Target, a clostridial Lrp/AsnC family transcriptional regulator: MEKLLKILEGNARISLEDMATMINEAPETVAMKMDQMQKAHIINGYRALIDWEKAGVAHVQAIIELRVTPRRDCGFDEVAATIANFEEVDSVLLMSGGYDLSLVVKGTSFQDIALFVAKRLSPIEGVLSTATHFVLKTYKKDGVLYGDEMKDEREYQ

Starting binder, a nanobody: EVQLVESGGGLVQPGGSLRLSCAASGFTVSTSYMAWFRQAPGKEREFVAESPSADKINYGASVVGRFTMSRDDSKNTVYLQMNSLRAEDTAVYYCAAQVEVRPGSFEFYWGQGTLVTVSS

Predicted starting complex, target first:
């Protein structure tokens, strides 16, 4: 189980045959295990890692720190679930540090994100404070390098 | 330190007018997102008016045509002129700001509120 998941985390487009070879199992058994893991929410999905700047599409992100009032019977879960339902919100994490929830929010401009925070997040009951940090450049995310600086060396040879 | 202090609330009769003030310190109003919200007892905070930039002001549907938001940059103050007041306008009115505290980093601040009561 752990070996299959580690291989898949590094290459989600691996063929069943190649995976089966690497873990020494029949391809049909590998397919059944992956289906069972997806139904059990051990595998929650697959996602392309896109450099939107290179694609020529307006796409910006911000990291938002929230302090929230925990609820006695569910802690932070109710507020986190409410926030997770916003399409603009790409990530919601419970933090151990000086703030309670960390969000990643996406939009087409920093102005759109700033307005989302002011009009949709900050007024939510239980949200005590927000701090928004615009992502100015992505160097590495989810184990993947971004930006032309890593590739420009080949162009100048 | 960022602070927002509202004033000008009070008791007013239906159809009356009131002007709220929000004095800001620790940041510059003219370059910040400024807004007014209100909260009636037992209800969620409701958007009233916003000024995302110096030359743009938007209003909530329940107050458009009756309320006017403005700024006085020399006093670092924003105002909410409330006309044709109704009983449903009774609420605590909050000034709010989204302030750039470092390049690319913003924090959202609330004032403590001023009570407006519309009653005969």
């Amino acid at each position: 189980m752990e070996k299959l998941l580690k291989i898949l985390e590094g290459n989600a487009r691996i063929s069943l045959e190649d995976m089966a070879t690497m873990i020494n199992e029949a391809p049909e058994t590998v397919a059944m295990k992956m289906d069972q893991m997806q139904k059990a929410h051990i595998i929650n999905g697959y996602r392309a890692l896109i450099d939107w700047e290179k694609a020529g599409v307006a796409h910006v992100q911000a990291i938002i720190e929230l302090r929230v009032t925990p609820r006695r019977d569910c802690g932070f879960d109710e507020v986190a679930a409410t926030i997770a339902n916003f399409e603009e919100v790409d990530s919601v994490l419970l933090m151990s540090g000086g703030y309670d929830l960390s969000l990643v929010v996406k939009g087409t401009s920093f102005q759109d994100i700033a307005l989302f925070v002011a009009k949709r997040l900050s007024p939510i009951e239980g949200v005590l404070s927000t701090a928004t940090h615009f992502v100015l450049k992505t160097y590495k995310k989810d184990g993947v390098l971004y930006g032309d600086e890593m590739k420009d060396e080949r162009e100048y040879q | 330190e960022v602070q927002l202090v509202e004033s000008g609330g009070g008791l007013v009769q239906p159809g009356g007018s009131l002007r709220l003030s929000c004095a800001a310190s620790g940041f510059t109003v003219s370059t910040s997102y400024m807004a007014w919200f209100r909260q009636a007892p037992g209800k969620e905070r409701e958007f009233v008016a916003e000024s995302p930039s110096a030359d743009k002001i938007n209003y909530g549907a329940s107050v458009v045509g009756r309320f006017t938001m403005s700024r006085d940059d020399s006093k670092n103050t924003v105002y909410l002129q409330m006309n044709s007041l109704r009983a449903e306008d009774t609420a605590v009115y909050y000034c709010a700001a989204q302030v750039e505290v470092r390049p690319g980093s913003f924090e959202f601040y609330w004032g403590q509120g001023t009570l407006v009561t519309v009653s005969s």

The site combines a helical face of the target (A114 to S122), the loop residue P123 and a strand (T130 to F134). The nanobody's CDR3 pairs with the strand through backbone hydrogen bonds, while CDR and framework side chains meet the helix and loop. Numbering is sequential along each chain, with no antibody scheme. All structures are predicted, and each effect comes from comparing computed interfaces rather than from measurement.

Problem 1. The template, meaning the best design so far, is initially the starting nanobody. What does F108Y in its CDR3 do?

Solution. Predicted affinity falls. F108 rests against target A118 and S122 and forms a backbone hydrogen bond with T130. With tyrosine, the binder cannot be placed reliably, perhaps because this spot has little room for a hydroxyl.

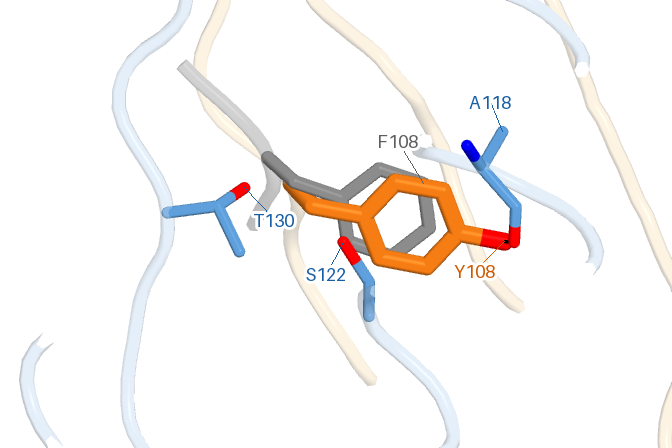
F108Y beside target A118, S122 and T130, with the old side chain gray, the new one orange and target residues blue. Throughout, dashed lines are the polar contacts of just the one model drawn; the text counts only contacts that most of the models share.

Problem 2. What follows from Y33L in CDR1 with G104L, S105R and F106G in CDR3?

Solution. Predicted affinity falls sharply, and no dependable binding mode emerges. In the template, Y33 covers target L115 and A118, G104 pairs with the F134 backbone, S105 hydrogen-bonds to H133, and F106 lies against F134. Losing two aromatic rings may be costly, but no substitution can be singled out.

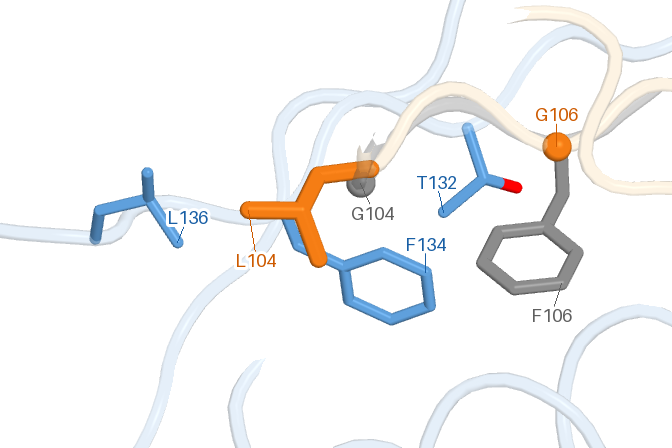
G104L and F106G with target T132, F134 and L136.

Problem 3. How does F106L fare alone?

Solution. It is predicted to be beneficial and enters the template. Like phenylalanine, leucine contacts target F134 and keeps a backbone hydrogen bond with T132. The contacts do not explain the gain, although a smaller, flexible hydrophobic group may fit more easily.

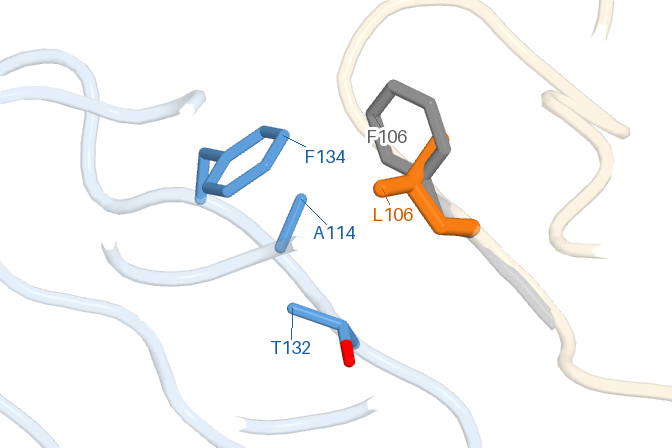
F106L near target A114, T132 and F134.

Problem 4. What is the effect of Q98Y in CDR3?

Solution. It is predicted to be strongly deleterious. Q98 touches target A114 and hydrogen-bonds to its backbone, whereas the variant's placement is uncertain. A bulky ring probably cannot reproduce the slender amide's bond so close to the helix.

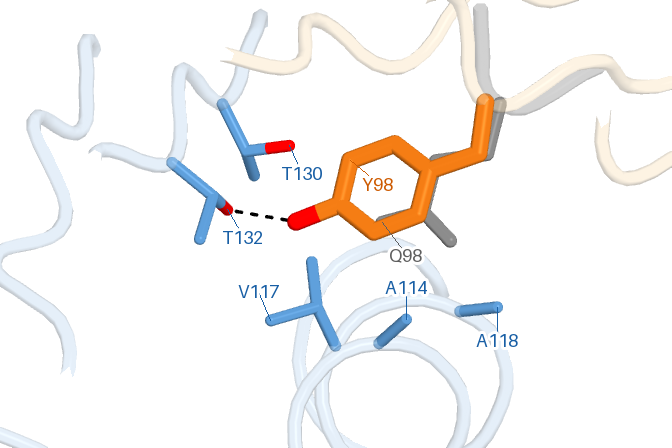
Q98Y among target A114, V117, A118, T130 and T132.

Problem 5. What happens with G104Y and S105W in CDR3?

Solution. Predicted affinity rises, and both are carried forward. Y104 keeps glycine's backbone bond to target F134 and adds packing against F110, F134 and L136. W105 trades serine's hydrogen bond to target H133 for packing against it. Covering the hydrophobic patch is a plausible source of the gain, but this variant does not separate the two substitutions.

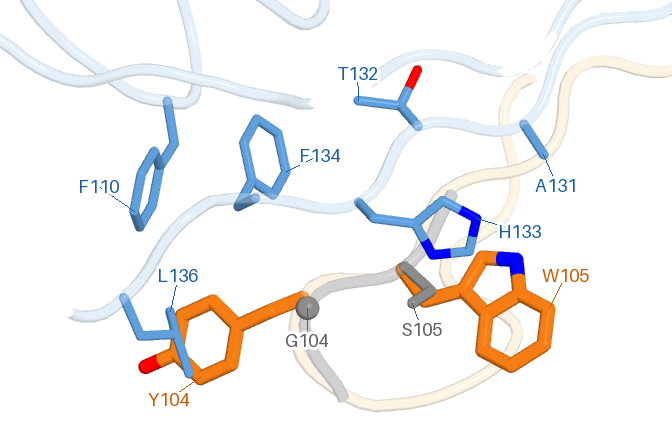
G104Y and S105W with target F110, A131, T132, H133, F134 and L136.

Problem 6. How do Y104F and F108R act together?

Solution. The variant greatly underperforms in silico, with no trustworthy complex. It removes the hydroxyl from the ring on the hydrophobic patch and puts a charge where F108 meets target A118 and S122. Given F108Y, arginine is the likelier cause, though Y104F is not tested alone.

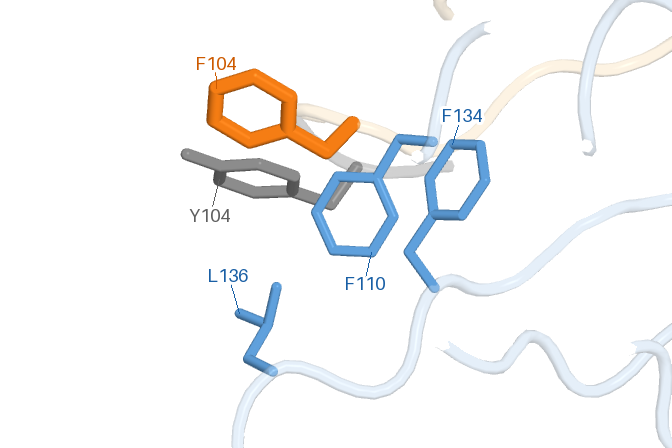
Y104F, laid onto the template's pose, with target F110, F134 and L136.

Problem 7. What comes of D55E in CDR2 with W105Y in CDR3?

Solution. The pair is predicted to be neutral, so the template stays. Neither acid at binder position 55 contacts the target steadily. Y105 lies against target H133, as tryptophan does, and also reaches A131 without evident benefit.

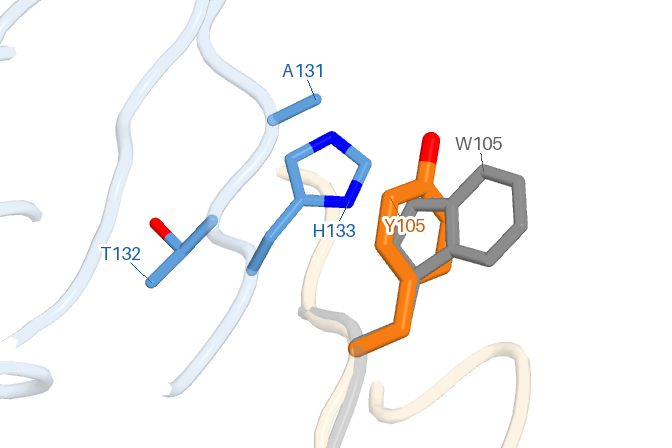
W105Y beside target A131, T132 and H133.

Problem 8. How does P52L in CDR2 fare with W105S, L106Y and E107F in CDR3?

Solution. Predicted affinity is about the same, and none is kept. P52 has no steady contact in this template, and L52 only grazes target L115. S105 regains its hydrogen bond to target H133. Y106 keeps leucine's contacts with target T132 and F134 but loses A114, while F107 meets A131 as glutamate does. These positions may be tolerant, or the effects may cancel.

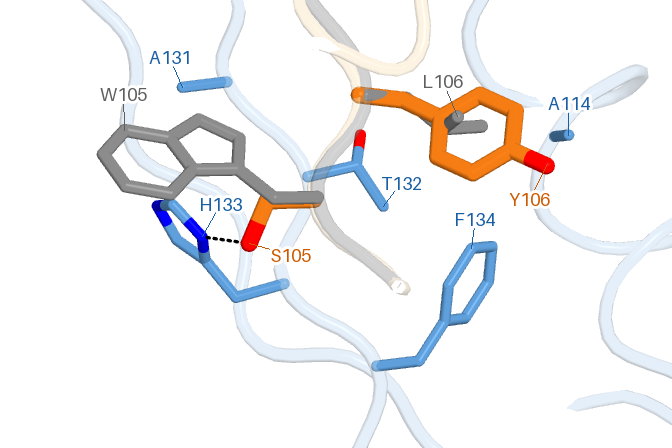
L106Y and W105S with target A114 and A131 to F134.

Problem 9. What do Y33F, E50Y, L106V and F108R, spread over all three CDRs, do?

Solution. Predicted affinity is much lower, and the binder has no reliable placement. E50Y removes the charge that forms a salt bridge with target K119, and F108R again puts a charge at a packing position. Either could be responsible, as could trimming Y33 beside the helix or L106 beside the strand.

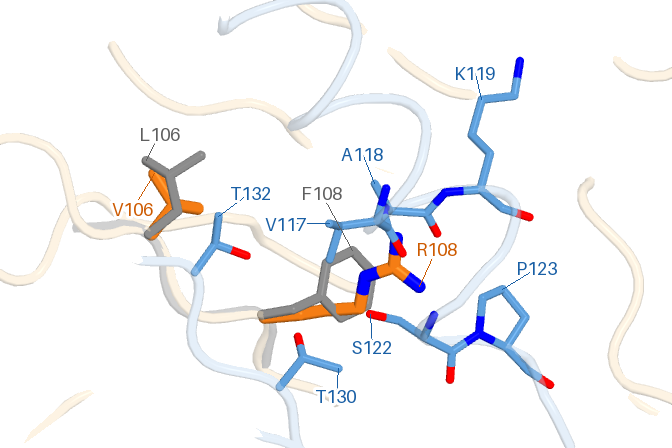
F108R and L106V, laid onto the template's pose, with target V117, A118, K119, S122, P123, T130 and T132.

Problem 10. What results from Y33L, Y104F, L106I and F108Y?

Solution. Predicted affinity falls steeply. All four original side chains pack against the target, and the new contacts cannot be assigned with confidence. Although the changes are mostly conservative, F108Y is unfavorable alone, and the others may compound it by altering the fit.

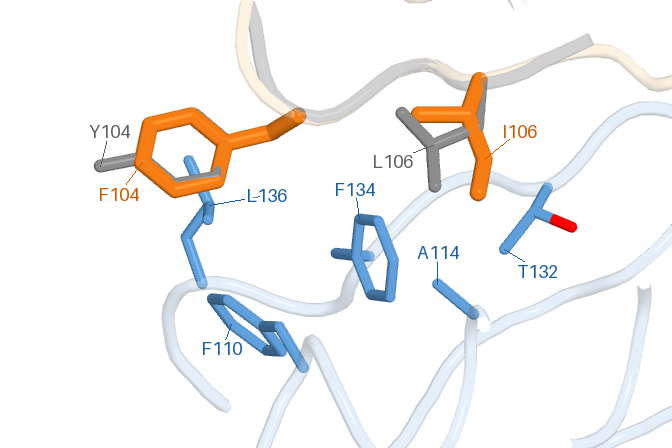
Y104F and L106I near target F110, A114, T132, F134 and L136.

Problem 11. How does a variant with Y33R, Q98W, Y104V and L106S compare?

Solution. It underperforms in silico by a wide margin and yields no credible pose. It puts a charge beside target L115, replaces the amide that bonds to A114, and shrinks both side chains that cover F134. Each is a plausible loss, but their shares are unknown.

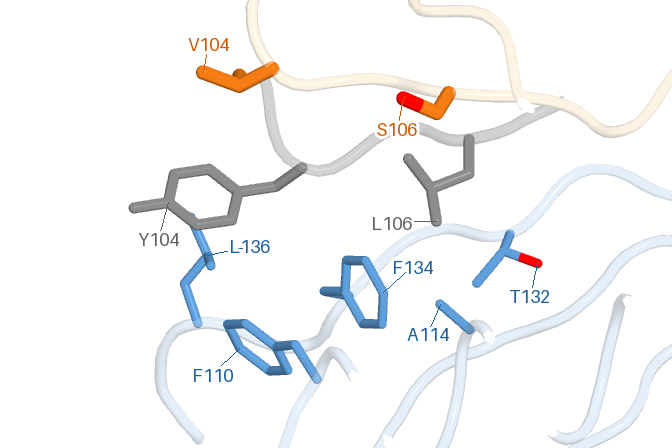
Y104V and L106S, laid onto the template's pose, with target F110, A114, T132, F134 and L136.

Problem 12. What is the effect of Y104W with L106E?

Solution. Predicted affinity is lower, although both backbone bonds to the strand survive. W104 reaches target F110 and L136 but no longer packs against F134. E106 still touches target F134 but loses A114, and it brings a carboxylate into nonpolar surroundings. Side-chain fit therefore seems to matter even when strand pairing holds.

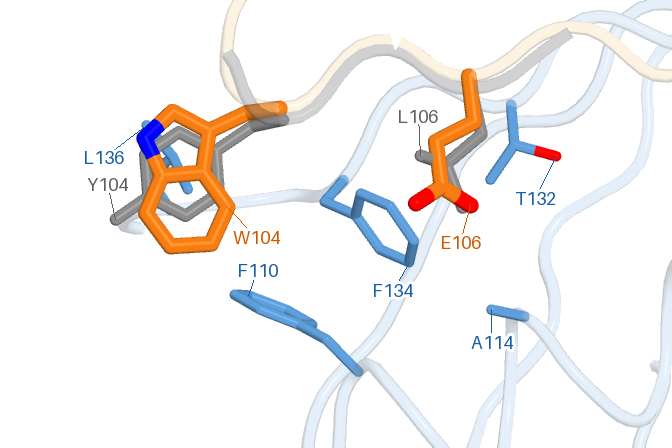
Y104W and L106E with target F110, A114, T132, F134 and L136.

Problem 13. What happens when P52L and K56L in CDR2 join W105Y and L106Y?

Solution. The set is predicted to be neutral and is not adopted. L52 brushes target L115, and binder position 56 makes no steady contact before or after. Y105 adds target A131 to the H133 contact, while Y106 retains leucine's contacts with A114, T132 and F134. The largely preserved packing fits the outcome.

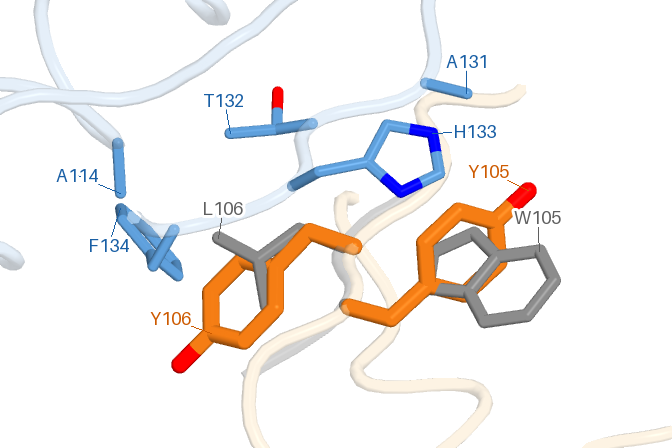
L106Y and W105Y with target A114 and A131 to F134.

Problem 14. What does E107M in CDR3 do alone?

Solution. Predicted affinity is essentially unchanged, and the template keeps glutamate. Both side chains lie against target A131, suggesting that this contact does not depend on charge.

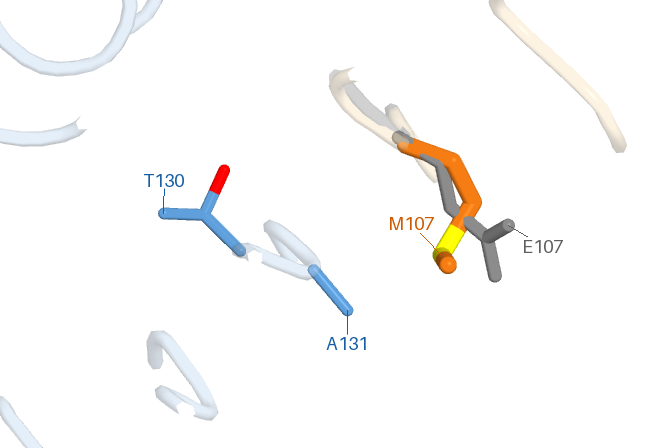
E107M beside target T130 and A131.

Problem 15. How does P52R in CDR2 fare with R102E, W105S and E107M in CDR3?

Solution. Predicted affinity is higher, and all four are kept. R52 packs against target L115, where proline had no steady contact, despite sitting near the like charge of K119. Binder position 102 has no steady contact with either side chain. S105 hydrogen-bonds to target H133 in place of tryptophan's packing, and M107 still meets A131. The new L115 contact may help, but only E107M has been isolated, and it made no appreciable difference.

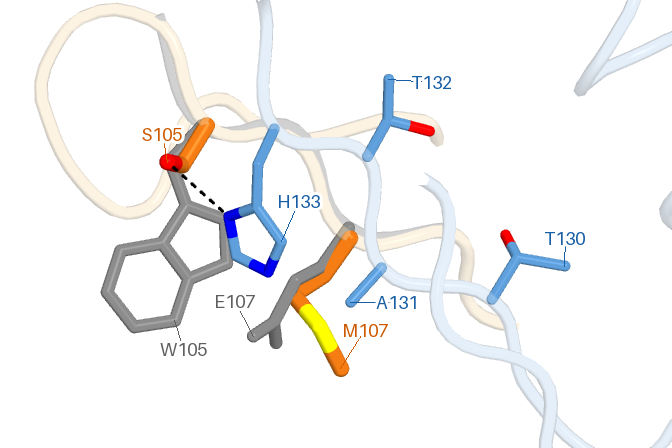
W105S and E107M with target T130, A131, T132 and H133.

The best design overall carries P52R, R102E, G104Y, F106L and E107M, with position 105 back to serine. Its interface is confidently modelled, and its predicted affinity is far higher than that of the starting nanobody.

Final sequence: EVQLVESGGGLVQPGGSLRLSCAASGFTVSTSYMAWFRQAPGKEREFVAESRSADKINYGASVVGRFTMSRDDSKNTVYLQMNSLRAEDTAVYYCAAQVEVEPYSLMFYWGQGTLVTVSS

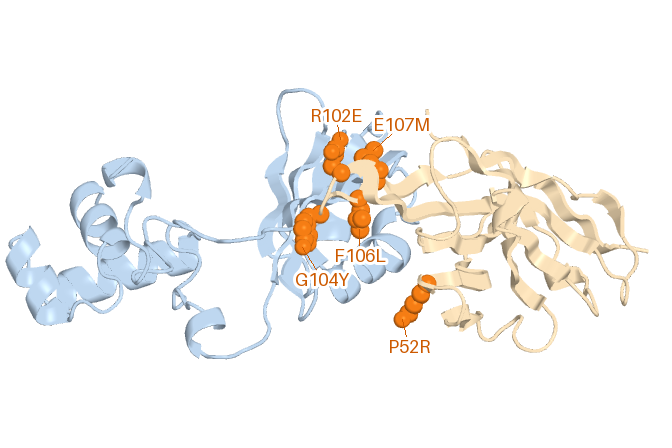
The final complex, with the target pale blue, the binder pale orange and side chains that differ from the start as orange spheres.

For this target, the predictions favor a CDR3 whose backbone at positions 104, 106 and 108 pairs with target F134, T132 and T130. They favor tyrosine at 104 over the hydrophobic patch, leucine at 106 (tyrosine appears tolerated) and phenylalanine at 108 against the helix. Glutamine at 98 supplies a hydrogen bond to the target A114 backbone. The favored designs also retain binder Y33 against L115 and A118, E50 paired with K119, and framework F37 and W110 against P123, though none of these is tested alone.

Binder positions 105 and 107 accept both polar and hydrophobic side chains, and arginine at 52 can reach target L115. The clearest substitutions to avoid are Q98Y and F108Y. On the weaker evidence of combined substitutions, the predictions also disfavor a charge at 106 or 108, a very small residue at 106, and replacing Y33 or E50.